Design review of a nanobody against an iron-dependent repressor domain

The target, an iron-dependent repressor DNA binding domain protein from Lactobacillales (possibly one domain of it): MKGGPTLTPTQEKYLLAIDKLSEDKHLVKNRQIADFLEVKPSSVTEIMDRLVNQNIVQRISYQGVFLTSSGKKQVALLKERRRILSTFLTSYLDISKTKSPEIIDELLQVQSPLFFEKLDCYTAQETIESHIQYGS

The starting nanobody (VHH): QVQLVESGGGLVQPGGSLRLSCAASRSLSIFEEMGWYRQAPGKERESVASHSSSGRTNYADSVKGRFTISRDNAKNTVYLQMNSLKPEDTAVYYCTTEAYGGAFQSWGQGTQVTVSS

A model of the two together, with the target as the first chain:
């Protein structure tokens, strides 16, 4: 699967924040994003401008922002890849959840979809075998 | 993000019980995993128990059968019932939340549990 536009780790966190804040409503205000991420409103404006230019986010003046179809696909991809990486790092490499998020952020910059596809298969196969072995 | 406040720690004799509580400052999403970690002096912080909003739980081998994690989404609270406590359970216990593979992660200040005669 093609990974779409390359996003910085900061941009990725902003997309995930919009996704999480959208659980209750479609539009998200910049203040909500700033409060959630504990950043300055000017930083949110800067990042939103870039994401609008990339067609990842759309702005409705005086009402807020929402994820475009492209943005929703990017969020879905990010959530899936973070799940795969979290499983691998914590369950297979025994890396603590206090340290793994930073490593996940770095590994998300890998551009090849093949890496994530193979890792997903690897971790899913091991999980199935472990459950069968324990028989519960 | 979210502020987490642990309570319920204290001094207890071996074989005793304690119930830890962790109150979140906001509603917990159905997508957030809650958990408990502990850190004994001179050791690294280790996972004790975790609970997803869907009901999936996981426990460290050293506490299985003795500790029970539970979650009350209406109260934005996660609990750790600790039974049959042993001196090796002595540690600072931390509540944590995470979402999206740790992209958003919060930790409490910790509560001391001491198991001593």
């Amino acid at each position: 699967m093609k990974g779409g536009p390359t996003l910085t780790p900061t941009q990725e966190k902003y997309l995930l924040a919009i996704d999480k804040l959208s659980e209750d409503k479609h539009l998200v205000k910049n203040r909500q994003i700033a409060d959630f991420l504990e950043v300055k409103p000017s930083s949110v404006t800067e990042i939103m401008d870039r994401l609008v230019n990339q067609n990842i986010v759309q702005r409705i003046s005086y009402q807020g922002v929402f994820l475009t179809s492209s943005g929703k696909k990017q969020v879905a991809l990010l959530k899936e890849r973070r799940r795969i990486l979290s499983t691998f790092l914590t369950s297979y490499l025994d890396i603590s959840k206090t340290k793994s998020p930073e490593i996940i952020d770095e590994l998300l910059q890998v551009q090849s979809p093949l890496f994530f596809e193979k890792l997903d298969c690897y971790t899913a196969q091991e999980t199935i075998e472990s459950h069968i072995q324990y028989g519960s | 993000q979210v502020q987490l406040v642990e309570s319920g720690g204290g001094l207890v004799q071996p074989g005793g019980s304690l119930r830890l509580s962790c109150a979140a400052s906001r509603s917990l999403s159905i997508f957030e995993e809650m958990g408990w970690y502990r850190q004994a002096p001179g050791k690294e912080r280790e996972s004790v128990a975790s609970h997803s909003s869907s009901g999936r739980t996981n426990y460290a081998d050293s506490v299985k059968g003795r500790f029970t994690i539970s979650r009350d989404n209406a109260k934005n609270t996660v609990y750790l019932q600790m039974n049959s406590l042993k001196p090796e359970d002595t540690a600072v216990y931390y509540c944590t939340t995470e979402a999206y593979g740790g992209a958003f992660q919060s930790w409490g200040q910790g509560t001391q549990v001491t198991v001593s005669s």

The site is mostly helical. It combines the target's hydrophobic L16, A17, F36 and L37 with charged residues such as D19, K20, K79 and R82, plus a loop carrying K97 and T98. The nanobody meets it through CDR3, CDR1 and some framework. Residues are numbered sequentially along each chain, without an antibody numbering scheme. All structures and binding effects here are computed, and none has been measured in a laboratory.

Trial 1. F31R/E98W changes CDR1's F31, which grazes target E23, and CDR3's E98, which forms a salt bridge with target K97. Introduce the pair and what you get is no real shift in predicted binding, so it is set aside. W98 packs on target K97 and P101, while R31 sits near the like-charged target K79. New packing may offset the lost bridge and the repulsion, or neither position may matter much.

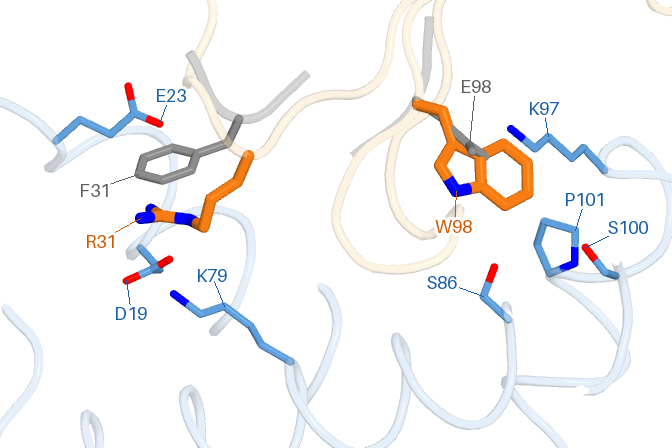
E98W and F31R near target K79, K97 and P101, with old side chains gray, new ones orange and target residues blue. Only one of the repeated predictions is pictured each time, with dashes for its possible hydrogen bonds; the text goes by what most predictions agree on, which may be fewer bonds.

Trial 2. F31W/Y100P pairs a larger ring at F31 with a change to CDR3's Y100. That tyrosine packs on target L16, K20 and K79 and hydrogen-bonds to D19, while its backbone bonds to target R82. If the pair goes ahead, the best design so far is predicted to remain by far the better binder. The variant has no reliable pose. Proline removes the ring and constrains the backbone, making it the likelier cause, though it is not isolated here.

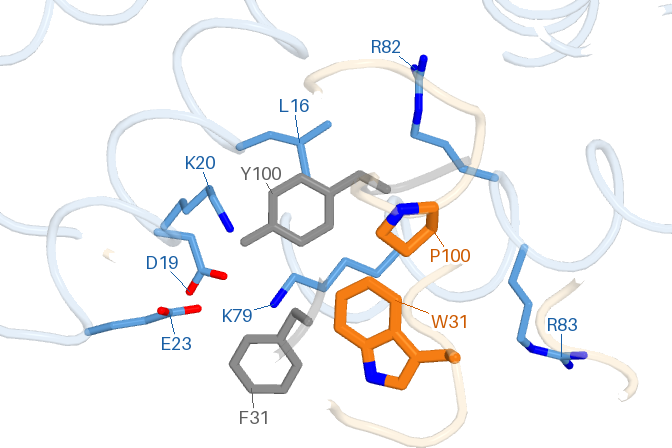
Y100P and F31W with target L16, D19, K20, E23, K79 and R82.

Trial 3. F104E replaces a CDR3 ring resting on target K13, L16, A17, F36 and L37. The variant's predicted engagement with the target fades sharply, and its placement is uncertain. Burying a carboxylate on this mostly nonpolar patch is probably too costly, even with a lysine nearby.

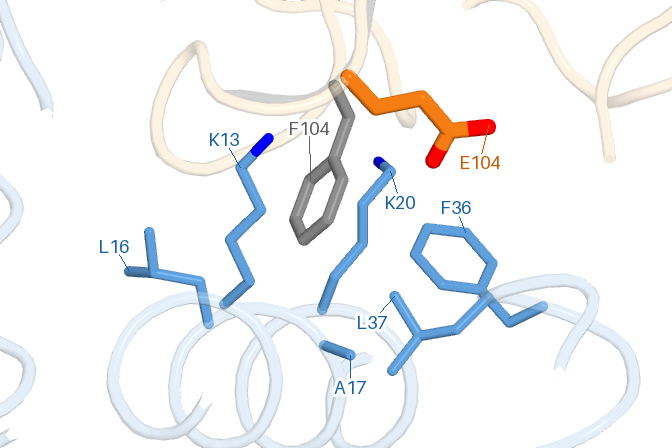
F104E, laid onto the earlier design's pose, with target K13, L16, A17, F36 and L37.

Trial 4. Y100W alone changes the tyrosine lying among target L16, D19, K20 and K79. Computed against the best design so far, the outcome is negative for binding. No dependable pose emerges. Tryptophan is aromatic but bulkier and lacks the hydroxyl, so shape and the bond to D19 may both matter.

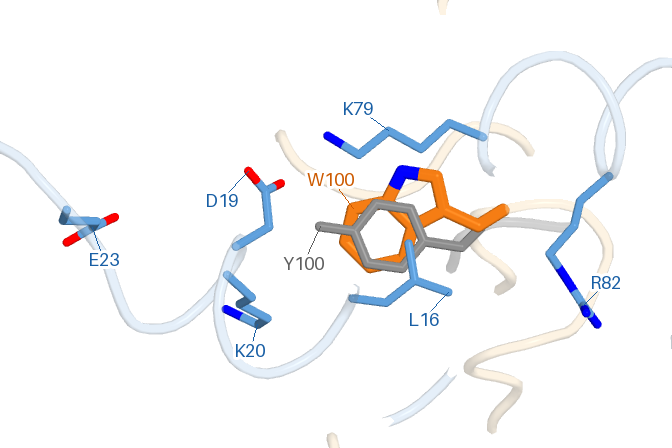
Y100W with target L16, D19, K20, K79 and R82.

Trial 5. Y100P/Q105F changes the same tyrosine along with CDR3's Q105, which hydrogen-bonds to the backbone of target K97. In the model, the pair renders the binder far less sticky toward the target. Again the complex cannot be placed with confidence. Sharing Y100P with trial 2 makes proline the main suspect, although phenylalanine also cannot supply glutamine's side-chain hydrogen bond.

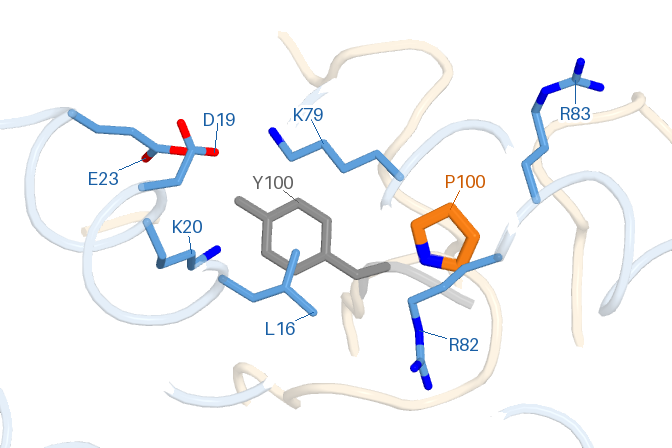
Y100P with target L16, D19, K20, K79 and R82.

Trial 6. Y100F/Q105W alters the residues that bond to target D19 and the target K97 backbone. Introduce these and you get a decline in predicted binding. The pose is unresolved. F100 keeps the ring without the hydroxyl, which suggests packing alone is insufficient, but W105 could equally be responsible.

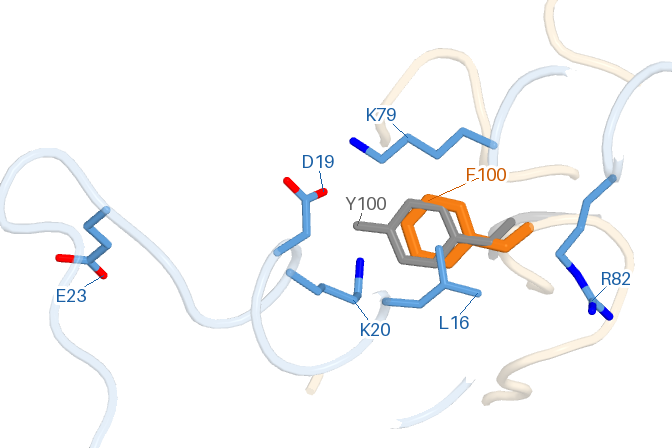
Y100F with target L16, D19, K20 and K79.

Trial 7. I30L/E33D changes CDR1's I30, which has no lasting target contact, and E33, which forms a salt bridge with target K97. If it goes ahead, the best design so far is outperformed in predicted binding, so both substitutions carry forward. L30 packs on target K20 and bonds to it through the backbone, while D33 keeps the bridge. Leucine's different branching may seat CDR1 better against the lysine, though the credit belongs to the pair.

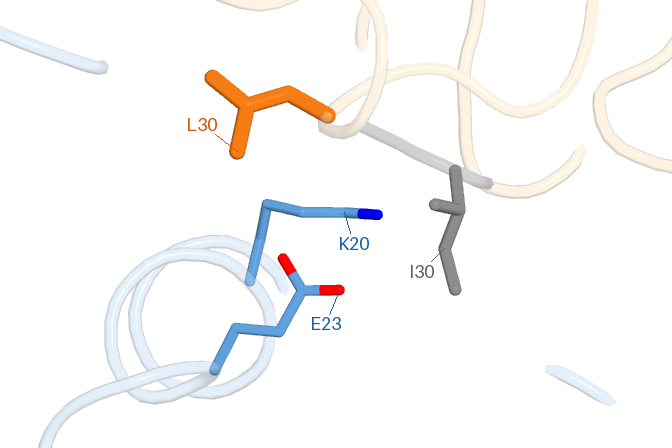
I30L near target K20 and E23, with the old binder laid onto the new pose.

Trial 8. G101N adds a side chain to a CDR3 glycine whose backbone bonds to target R82. The variant's predicted engagement intensifies, and it becomes the best design so far. N101 retains that bond, packs on target R82 and S86, and hydrogen-bonds to S86. A small, neutral amide apparently suits this polar stretch of helix.

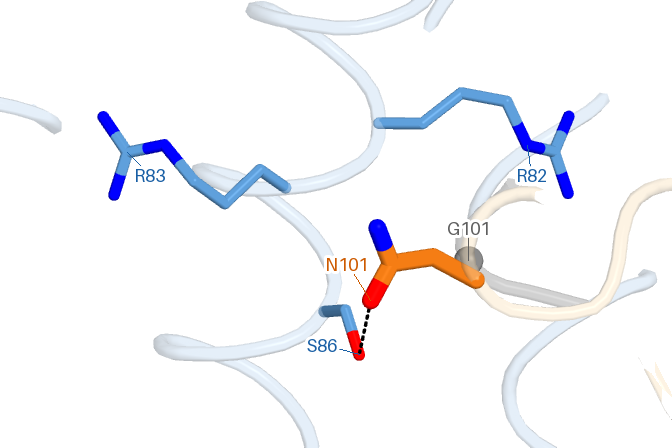
G101N with target R82, R83 and S86.

Trial 9. Y100S changes the tyrosine that packs on target L16, K20 and K79 and bonds to D19. Computed against the best design so far, the result is negative for binding. S100 keeps only the backbone bond to target R82, and the binder's Q105 loses its bond to target K97. A hydroxyl without the ring seems too short to reach D19 or brace the loop.

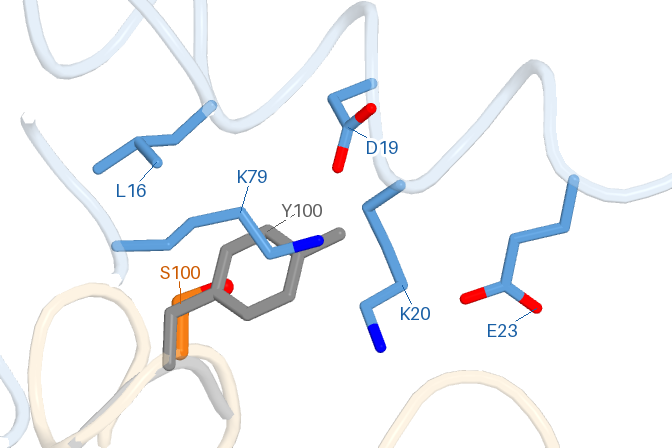
Y100S with target L16, D19, K20 and K79.

Trial 10. E32D/A99V changes CDR1's E32, salt-bridged to target K20, and CDR3's A99, which only brushes that lysine. The pair renders the modelled binder stickier toward the target and is kept. D32 preserves the bridge, V99 packs on K20, and the binder's F104 regains packing on target K13. Together they plausibly fit the lysine more closely, with valine against its hydrocarbon stem and aspartate at its charged tip.

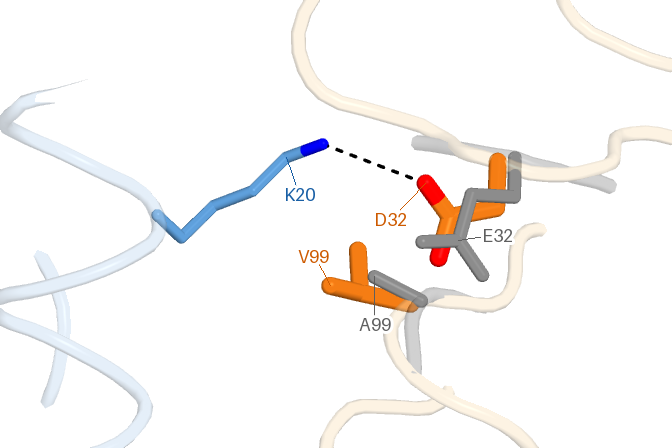
E32D and A99V around target K20.

Trial 11. R26H/G102P changes CDR1's R26, now lightly touching target L21 and F36, and CDR3's G102, which skims target R82 and P101. Introduce them and predicted binding declines. H26 hydrogen-bonds to target D35. P102 packs on target P101 and makes a backbone bond to R82, while the binder's N101 loses its own. Proline may distort the loop, but the contacts do not clearly explain the decline.

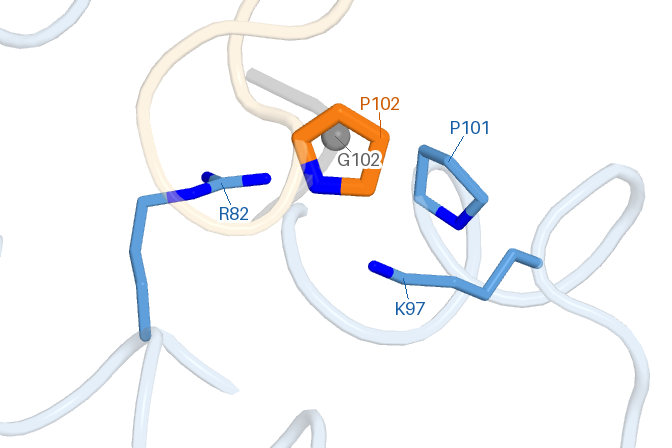
G102P with target R82, K97 and P101.

Trial 12. V99L/N101G changes the valine on target K20 and the asparagine on target R82 and S86. If it goes ahead, the best design so far is expected to stay much the better binder. L99 still packs on K20, but the binder's D32 loses its salt bridge, and G101 keeps only the backbone bond to R82. Undoing trial 8 probably accounts for part of the loss, and leucine may also crowd the lysine.

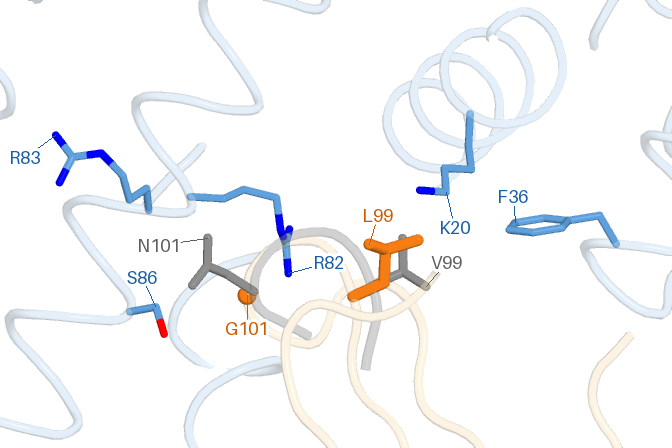
V99L and N101G with target K20, R82 and S86.

Trial 13. R56L changes a CDR2 arginine with no persistent target contact. The variant's predicted engagement remains about steady, and it is not adopted. L56 finds no stable contact either, so the position seems to lie outside the working interface.

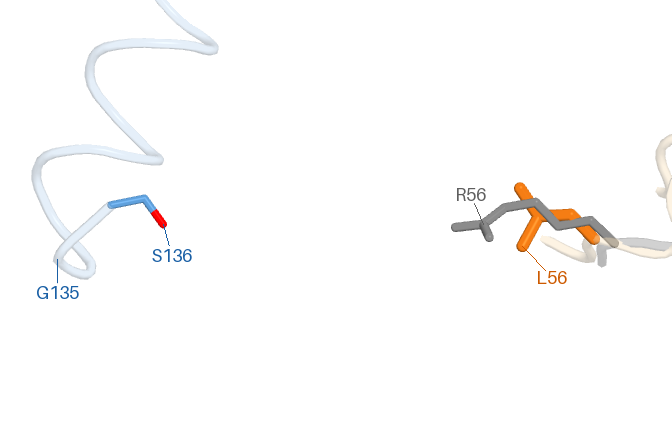
R56L with target G135 and S136.

Trial 14. L30W/V99Y changes the leucine and valine packed on target K20, where L30 also makes a backbone bond. Computed against the best design so far, the outcome is negative for binding. Those contacts persist, W30 adds packing on target L21 and F36, and Y99 also reaches F36. However, the binder's D32 again loses its bridge to K20. As in trial 12, extra bulk beside the lysine may disrupt a charge pair worth more than the added packing.

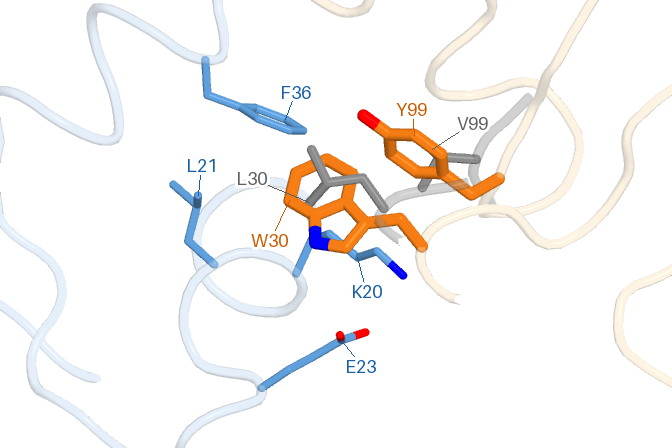
L30W and V99Y with target K20, L21 and F36.

Trial 15. L30D/Y100H changes the leucine on target K20 and the tyrosine among target L16, D19, K20 and K79. The pair renders the binder less sticky in the prediction. D30 makes only glancing contact with target K20 and F36, while the binder's R26 gains packing on F36. H100 keeps most of tyrosine's contacts and adds a bond to the target L16 backbone, but no longer packs on K20. Both substitutions uncover the lysine's stem, a plausible shared cause.

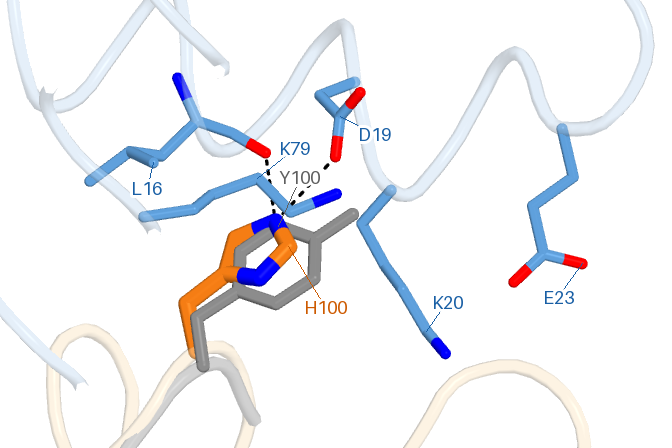
Y100H with target L16, D19, K20 and K79.

The best design overall comes from trial 10 and carries I30L/E32D/E33D/A99V/G101N. It is predicted to bind far better than the start, with moderate confidence in its interface.

Its sequence: QVQLVESGGGLVQPGGSLRLSCAASRSLSLFDDMGWYRQAPGKERESVASHSSSGRTNYADSVKGRFTISRDNAKNTVYLQMNSLKPEDTAVYYCTTEVYNGAFQSWGQGTQVTVSS

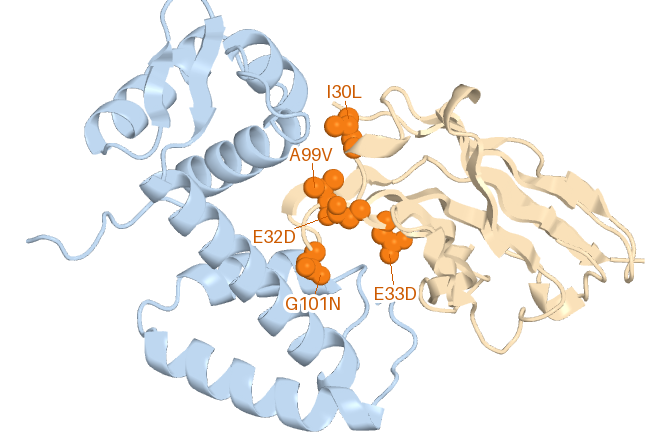
The final complex, with the target pale blue, the binder pale orange and side chains that differ from the start as orange spheres.

The predictions favor a binder anchored by two CDR3 rings. F104 covers the target's hydrophobic patch at L16, A17, F36 and L37. Y100 combines packing with a bond to target D19, and every variant replacing it fares worse. Around target K20, they favor moderately sized aliphatic residues at binder positions 30 and 99 and an acid at 32, though these were only tested in pairs. Asparagine at 101 suits target R82 and S86, while the binder's Q105, Y37 and W107 hold the target's K97 and T98 loop. The predictions argue against a charge at 104 and, less cleanly, against proline at 100 or 102 and bulk that disturbs the salt bridge to K20.